The target is 4a-hydroxytetrahydrobiopterin dehydratase from Poaceae.

Target sequence: MEGRTLLRDQAAPSASAPTGRSASQATGDEAAAKVELSKRSCVSCNSKDLQAMSEDSAKTLLEQVAGWEMKNEGGILKLHRAWKVKNFAKGLEFFQLVAAVAEEEGHHPDLHLVGWNNVKIDVWTHSVSGLTDNDFILAAKINELKLGELLSKKKATAQE

Starting minibinder sequence: QELFSFFLFKYFLSLSLKELILKKIRSLTITTYEIGDGYYLVVFKYKDKDGKDYKLPYYFKKR

The two are predicted to dock like this:
Amino acid sequence: MEGRTLLRDQAAPSASAPTGRSASQATGDEAAAKVELSKRSCVSCNSKDLQAMSEDSAKTLLEQVAGWEMKNEGGILKLHRAWKVKNFAKGLEFFQLVAAVAEEEGHHPDLHLVGWNNVKIDVWTHSVSGLTDNDFILAAKINELKLGELLSKKKATAQE
Amino acid sequence: QELFSFFLFKYFLSLSLKELILKKIRSLTITTYEIGDGYYLVVFKYKDKDGKDYKLPYYFKKR
């Protein structure tokens, strides 16, 4: 008996690599889900599947974008997040970083710099007057920006 | 009407930011409206030191 069972040896061991000793198996699934948003692209987001998602679906995705909240303005659901920057010039630098992400994705947010050092960003999809997967993808990518030198030491993101 | 690529939008935003700082403004709002077929209306709203409001509309094409 040769050649048949040996192939199974190779396949089975590599797939089950004992690295599952930690909670890696469950963590692996959740890690893949979290990376999926920030790794996804907004390409063709306004193609043929242009429908606002339900509030329940939006609440589920909202859990994947830390610091963002959902707000309703005139019946339109939007993602909202605020930051406190060191000063007005740093807020303008923040806008330039966001603009680069928005251009790469082909999806653009509303940007507000008020009260000298308060940055507020609203993300929504105008063509559906509401939220789509693209809004959450953009929010996740904004969360990956390295803002350290721009932000005040007071982190408003956790305070919602 | 002027149609700008996003490259020009980034460049224009950089120039506009320097001008806004020189005018000693204290608030800036940038609102982006999708107007169809990949065109965007980007509106800069700001208030000067005397409280006077300004609105600067710009049209851009995504690609």
């Amino acid at each position: 008996m040769e050649g048949r069972t040996l192939l199974r040896d190779q396949a089975a061991p590599s797939a089950s690599a004992p690295t599952g000793r930690s909670a890696s198996q469950a963590t692996g699934d959740e890690a893949a889900a979290k990376v999926e948003l920030s790794k996804r692209s907004c390409v063709s987001c306004n193609s043929k599947d242009l429908q606002a998602m339900s509030e329940d679906s939006a609440k589920t995705l909202l859990e994947q974008v830390a610091g963002w909240e959902m707000k309703n303005e005139g019946g339109i659901l939007k993602l909202h997040r605020a930051w406190k920057v060191k000063n007005f010039a740093k807020g303008l630098e923040f806008f330039q970083l966001v603009a680069a992400v928005a251009e790469e994705e082909g999806h653009h947010p509303d940007l507000h710099l008020v009260g000298w050092n308060n940055v507020k960003i609203d993300v929504w999809t105008h063509s559906v007057s509401g939220l789509t997967d693209n809004d959450f993808i953009l929010a996740a990518k904004i969360n990956e920006l390295k803002l350290g030198e721009l932000l005040s030491k007071k982190k408003a993101t956790a305070q919602e | 009407q002027e149609l700008f690529s996003f490259f020009l939008f980034k460049y224009f935003l950089s120039l506009s930011l320097k001008e806004l700082i020189l005018k000693k403004i204290r608030s800036l709002t940038i609102t982006t409206y999708e107007i169809g077929d990949g065109y965007y209306l980007v509106v800069f709203k700001y208030k000067d030191k005397d409280g006077k409001d300004y609105k600067l509309p710009y049209y851009f094409k995504k690609r």

Every structure and outcome described here is a computational prediction, not a laboratory measurement.

## Design 1: Ile30Trp/Lys62Arg

Ile30Trp/Lys62Arg is predicted to destabilize the complex relative to the parent, the best design so far. In the parent, Ile30 of the binder's first strand packs against target Phe95 and Leu111 and hydrogen-bonds to Leu111 backbone to backbone, while loop residue Lys62 grazes target Glu103 and Gly106. The variant has no reliable pose. Tryptophan may be too bulky here, although the edits are not separated.

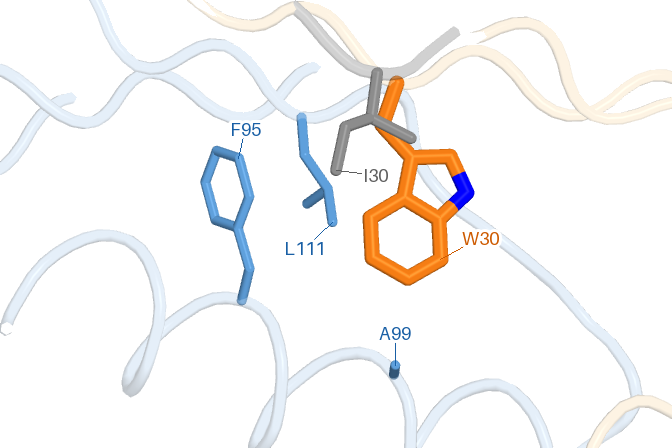
Ile30Trp near target Phe95, Ala99 and Leu111, with the old side chain gray, the new one orange and target residues blue. In every panel, a dashed line is a polar contact in that particular model; the discussion ignores those that don't recur across predictions.

## Design 2: Leu13Tyr/Leu28Met

The binder bearing Leu13Tyr/Leu28Met is predicted to engage the target less tightly than the parent. Leu13, in the helix, only brushes target Phe95, Gln96 and Ala99, whereas Leu28, in the first strand, rests on Phe95 and pairs with the Leu113 backbone. The variant cannot be placed with confidence, and either the larger ring or the more flexible methionine could be responsible.

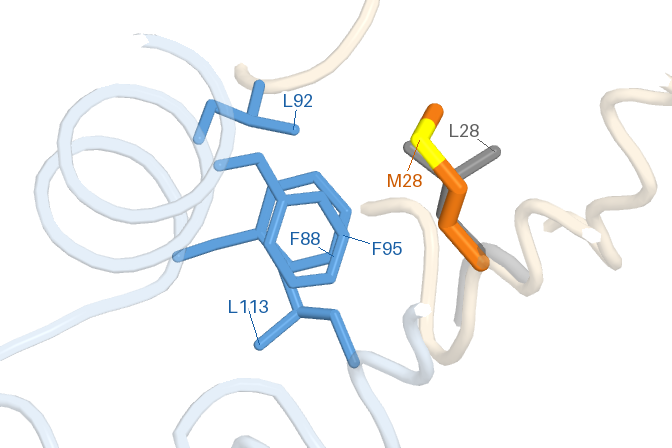
Leu28Met beside target Phe88, Leu92, Phe95 and Leu113.

## Design 3: Phe6Gln/Lys62Tyr

The predicted outcome of Phe6Gln/Lys62Tyr for target engagement is essentially no change. Both positions lie in binder loops. The pose shifts, but Gln6 leans on target Glu103 as phenylalanine did, and Tyr62 settles against Gly106. Position 6 apparently does not require an aromatic ring.

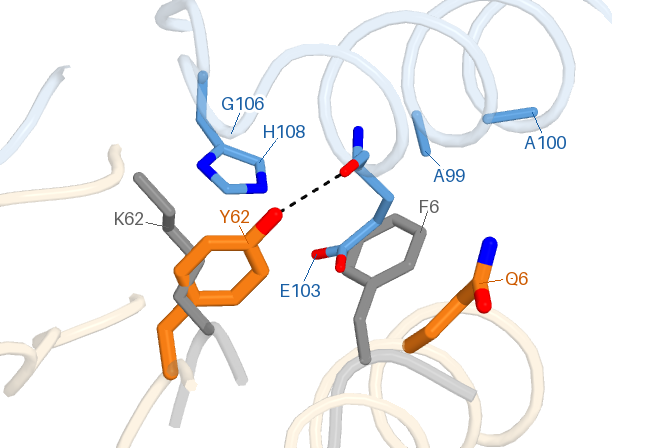
Phe6Gln/Lys62Tyr with target Ala99, Ala100, Glu103, Gly106 and His108.

## Design 4: Arg26Asn

The Arg26Asn variant is comparable to the parent in predicted binding. Arg26, in a binder loop, skims target Phe88, Gly115 and Trp116. In a shifted pose, Asn26 packs on Trp116 and forms a main-chain hydrogen bond with it, but these contacts bring no net advantage.

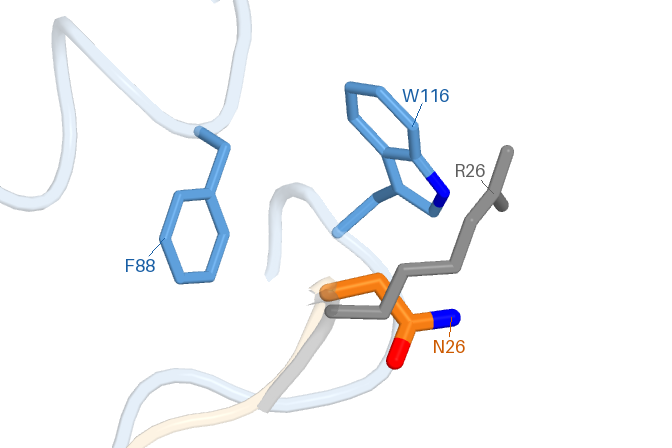
Arg26Asn near target Phe88 and Trp116, with the old binder laid onto the new pose.

## Design 5: Phe6Arg/Leu28Asp

Phe6Arg/Leu28Asp is expected to make the binder much looser than the parent. No dependable pose remains to replace the contacts of Phe6 with target Glu103 and of Leu28 with Phe95 and Leu113. Since position 6 has accepted a polar residue, the likelier cause is Asp28, which would bring a charge against the Phe95 ring and is poorly suited to a strand.

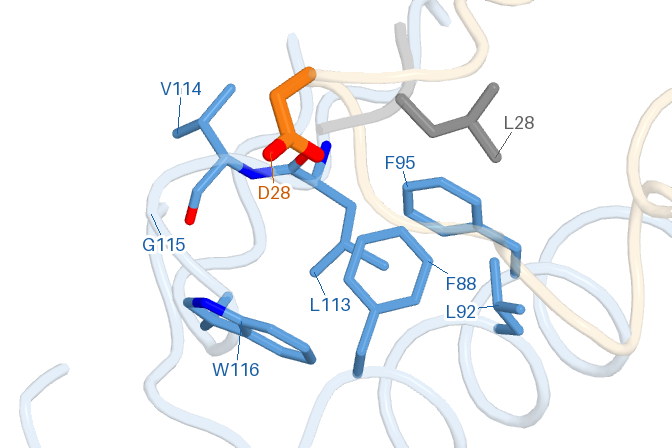
Leu28Asp near target Phe95 and Leu113, with the variant laid onto the earlier design's pose.

## Design 6: Ile25Val

Ile25Val leaves the predicted stability of the complex about the same. Binder loop residue Ile25 packs against target Phe88, which the shorter valine scarcely reaches as the pose shifts. Close packing here therefore seems dispensable.

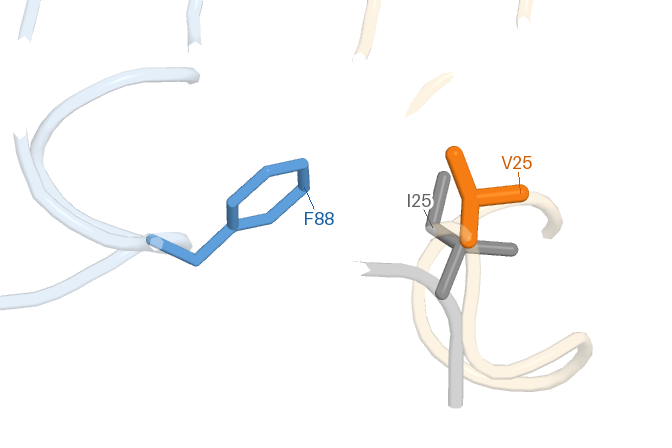
Ile25Val beside target Phe88.

## Design 7: Leu8Ser/Phe9Tyr

The binder bearing Leu8Ser/Phe9Tyr is predicted to engage the target more tightly than the parent. Leu8, in the loop before the binder's helix, has no steady contact, and Phe9, in the helix, only grazes target Ala99. With a change of pose, Ser8 hydrogen-bonds to target Glu103, and Tyr9 lies against Ala99, Ala102 and His108. A hydroxyl suits the glutamate's carboxylate, and small alanines leave room for a ring, so both edits may contribute. This design becomes the parent.

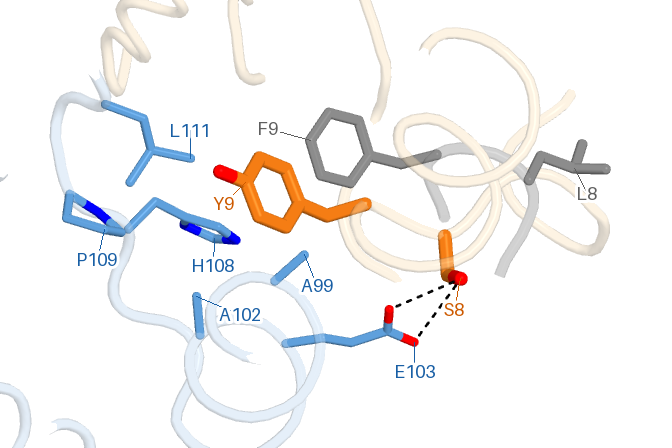
Leu8Ser/Phe9Tyr with target Ala99, Ala102, Glu103 and His108.

## Design 8: Thr29Met/Ile30Arg

The predicted outcome of Thr29Met/Ile30Arg for engagement is a large loss. In the parent's first strand, Thr29 rests on target His112 and Ile30 on Phe95 and Leu111, but the variant finds no credible pose. Both edits remove β-branched residues, which favor strands, and arginine would also bring a charge to a hydrophobic patch.

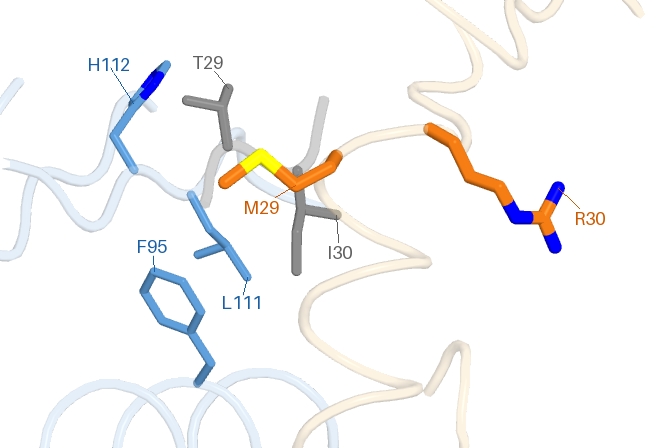
Thr29Met/Ile30Arg near target Phe95, Leu111 and His112, with the variant laid onto the earlier design's pose.

## Design 9: Ser14Ala

The Ser14Ala variant is much like the parent in computed binding. Serine and alanine at this position in the binder's helix both make only glancing contact with target Gln96, suggesting that the hydroxyl contributes little.

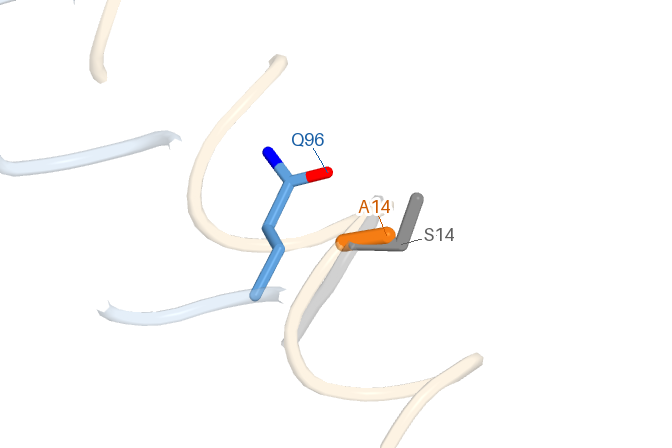
Ser14Ala beside target Gln96.

## Design 10: Lys10Ile/Ile30Met

Lys10Ile/Ile30Met is expected to make the binder looser than the parent. Lys10, in the helix, lies across target Ala99, Ala100 and Glu103, with a backbone hydrogen bond to Glu103, whereas Ile10 merely brushes Ala100. Met30 keeps its contacts with target Leu111 but loses Phe95. The pose shifts and binder Phe6 gains contact with Glu103, which apparently cannot offset the thinner packing at the edited sites.

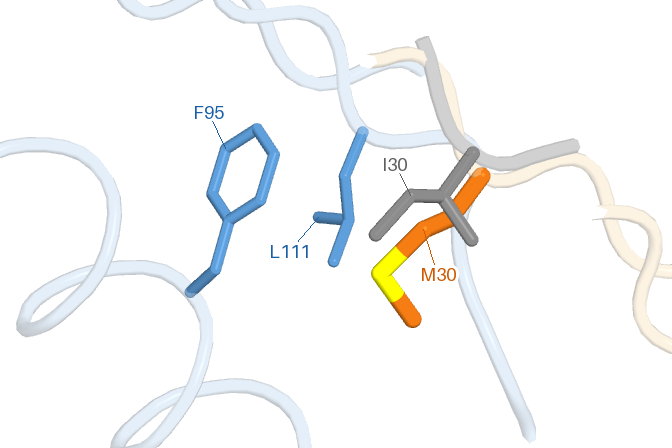
Ile30Met with target Phe95 and Leu111.

## Design 11: Ile30Leu/Glu34Ser

Ile30Leu/Glu34Ser is predicted to destabilize the complex. Leu30 preserves the contacts with target Phe95 and Leu111, and Ser34, further along the strand, trades slight contacts with Cys45, His107 and His108 for one with His126. In the shifted pose, binder Thr32 even gains a hydrogen bond to the target's Pro109 backbone. The contacts do not explain the loss, though leucine's lower strand propensity may matter.

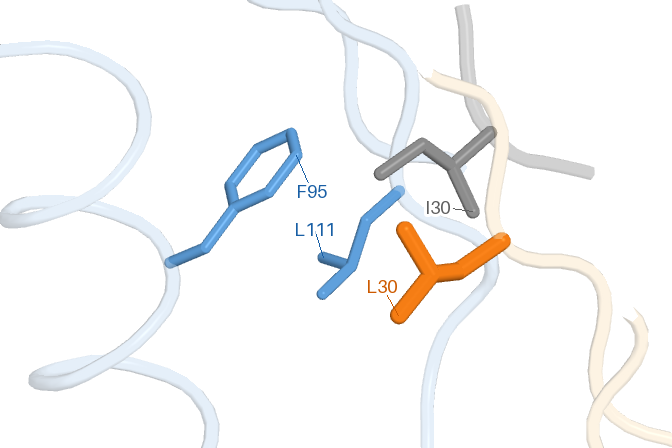
Ile30Leu with target Phe95 and Leu111.

## Design 12: Lys10Val/Lys62Gln

The binder bearing Lys10Val/Lys62Gln is predicted to engage the target about as tightly as the parent. Val10 still covers target Ala99, Ala100 and Glu103, without the hydrogen bond, and Gln62 sits closer against Gly106 than lysine did. Unless the edits offset each other, neither that bond nor the charge at position 10 seems essential.

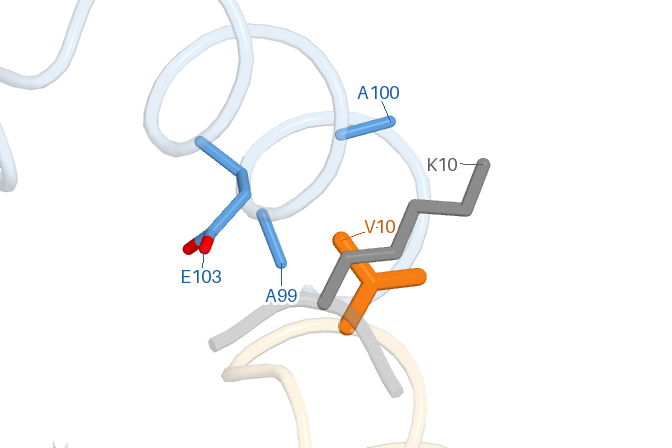
Lys10Val against target Ala99, Ala100 and Glu103.

## Design 13: Thr31Gln/Lys62Arg

The predicted outcome of Thr31Gln/Lys62Arg for engagement is an improvement. Gln31, in the first strand, packs on target Asp110 as threonine did, and Arg62 firms up a slight contact with Gly106, while binder Ile30 loses its packing on Phe95. Tyrosine and glutamine also reached Gly106 without a net gain, so that contact alone is an unlikely explanation. Both edits are carried forward. The tolerance of Arg62 here also points to Trp30 as the liability in design 1.

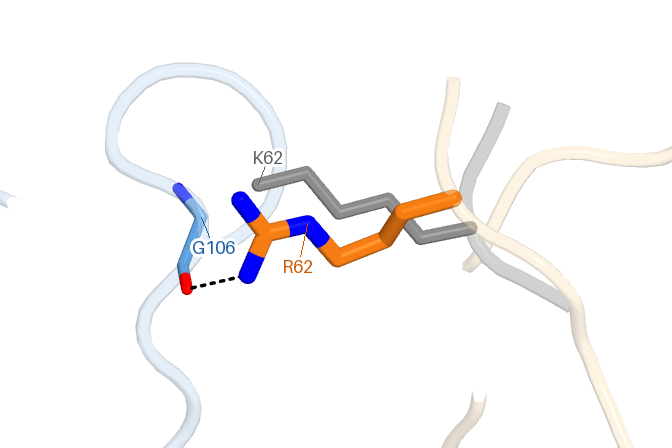
Lys62Arg beside target Gly106.

## Design 14: Ser5Thr

The Ser5Thr variant is predicted to be a much stronger binder than the parent. Neither residue at this loop position contacts the target steadily, so the effect appears indirect. Binder Ile30 regains target Phe95, Glu34 packs on His126, and Tyr40 hydrogen-bonds to His108, while Tyr33 loses its packing on His126 and Arg62 on Gly106. The added methyl may alter how the binder settles, although the contacts do not show how. Thr5 is retained in the new parent.

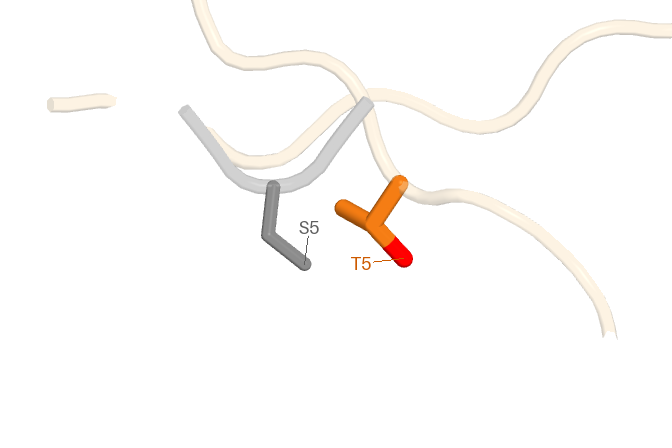
Ser5Thr, with no target residue close enough to be drawn.

## Design 15: Tyr40Trp

Tyr40Trp is expected to make the binder far looser than the parent. Tyr40, in the second strand, both packs against and hydrogen-bonds to target His108, whereas Trp40 keeps only the packing. The missing phenolic hydroxyl probably matters, and the larger ring may also fit poorly.

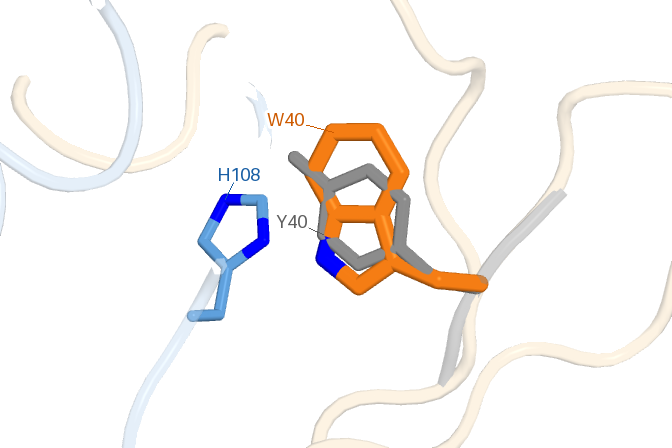
Tyr40Trp beside target His108, with the old binder laid onto the new pose.

## Design 16: Ile30Arg

Ile30Arg is predicted to destabilize the complex severely. The parent's contacts with target Phe95 and Leu111 give way to an unresolved pose. Arginine alone is thus enough to produce a loss like that of design 8, probably because this nonpolar site cannot accommodate a long, charged side chain.

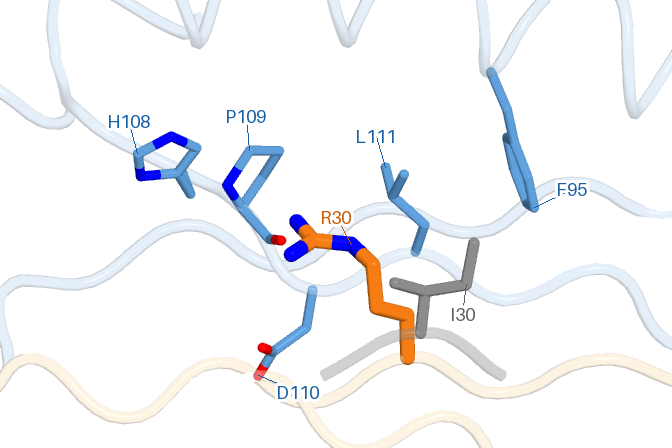
Ile30Arg near target Phe95 and Leu111, with the variant laid onto the earlier design's pose.

## Design 17: Lys10Arg

The binder bearing Lys10Arg is predicted to engage the target less tightly than the parent. Arg10 reproduces the lysine's contacts with target Ala99, Ala100 and Glu103, yet the pose shifts. Binder Tyr33 replaces Glu34 against His126, and Arg62 returns to Gly106. This partly reverses the rearrangement in design 14, which may account for the loss.

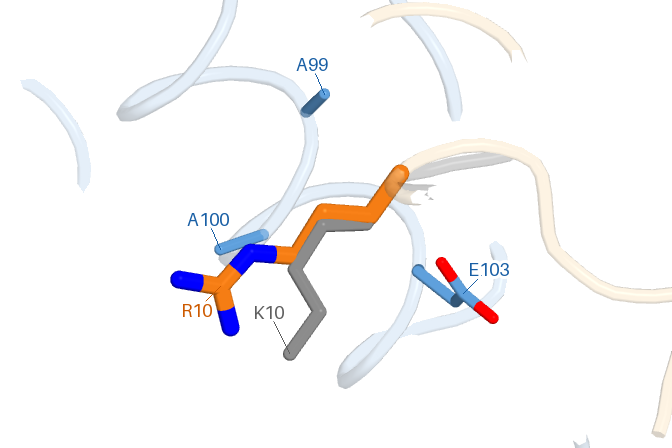
Lys10Arg near target Ala99, Ala100 and Glu103, with the old binder laid onto the new pose.

## What the target asks of a binder

The best design overall is design 14, which carries Ser5Thr/Leu8Ser/Phe9Tyr/Thr31Gln/Lys62Arg. Its interface is modelled with confidence, and it is predicted to bind far better than the starting design.

Final sequence: QELFTFFSYKYFLSLSLKELILKKIRSLTIQTYEIGDGYYLVVFKYKDKDGKDYKLPYYFKRR

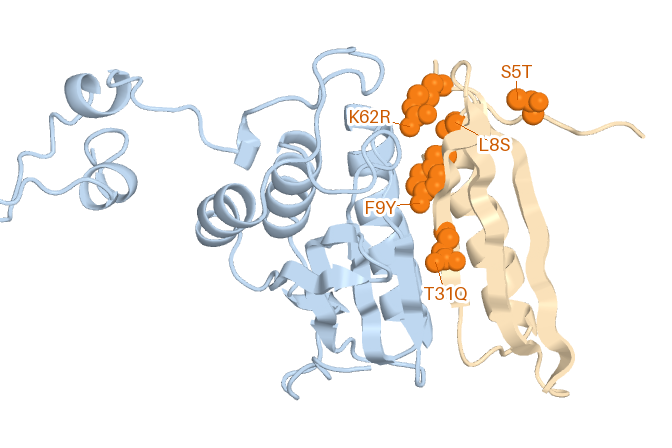
The whole final complex, with the target pale blue, the binder pale orange and side chains that differ from the start as orange spheres.

The predictions favor a binder strand that pairs with target Leu111 and Leu113 and presents aliphatic side chains, Leu28 and Ile30, to Phe95. Polar residues along this strand meet the target's polar ones: Thr29 at His112, Gln31 at Asp110, and Thr32 and Glu34 at His126. On the second strand, tyrosine is preferred at position 40, where it offers target His108 both a ring and a hydrogen bond.

Against the target's helix, the favored arrangement has a small hydroxyl at binder position 8 for Glu103, tyrosine at 9 over Ala99 and Ala102, and lysine or possibly valine at 10. Binder Leu17 and Ile21 cover target Leu92. Binder positions 6, 14, 25, 26 and 62 appear more permissive, whereas threonine at 5 is strongly favored over serine despite making no steady contact.

The predictions argue most clearly against arginine at 30 and tryptophan at 40, and also against arginine at 10. Every design that replaces Leu28 or Ile30 fares worse, though most carry a second edit, so both residues are best kept, and charge is best kept away from the target's Phe95 and Leu111 patch.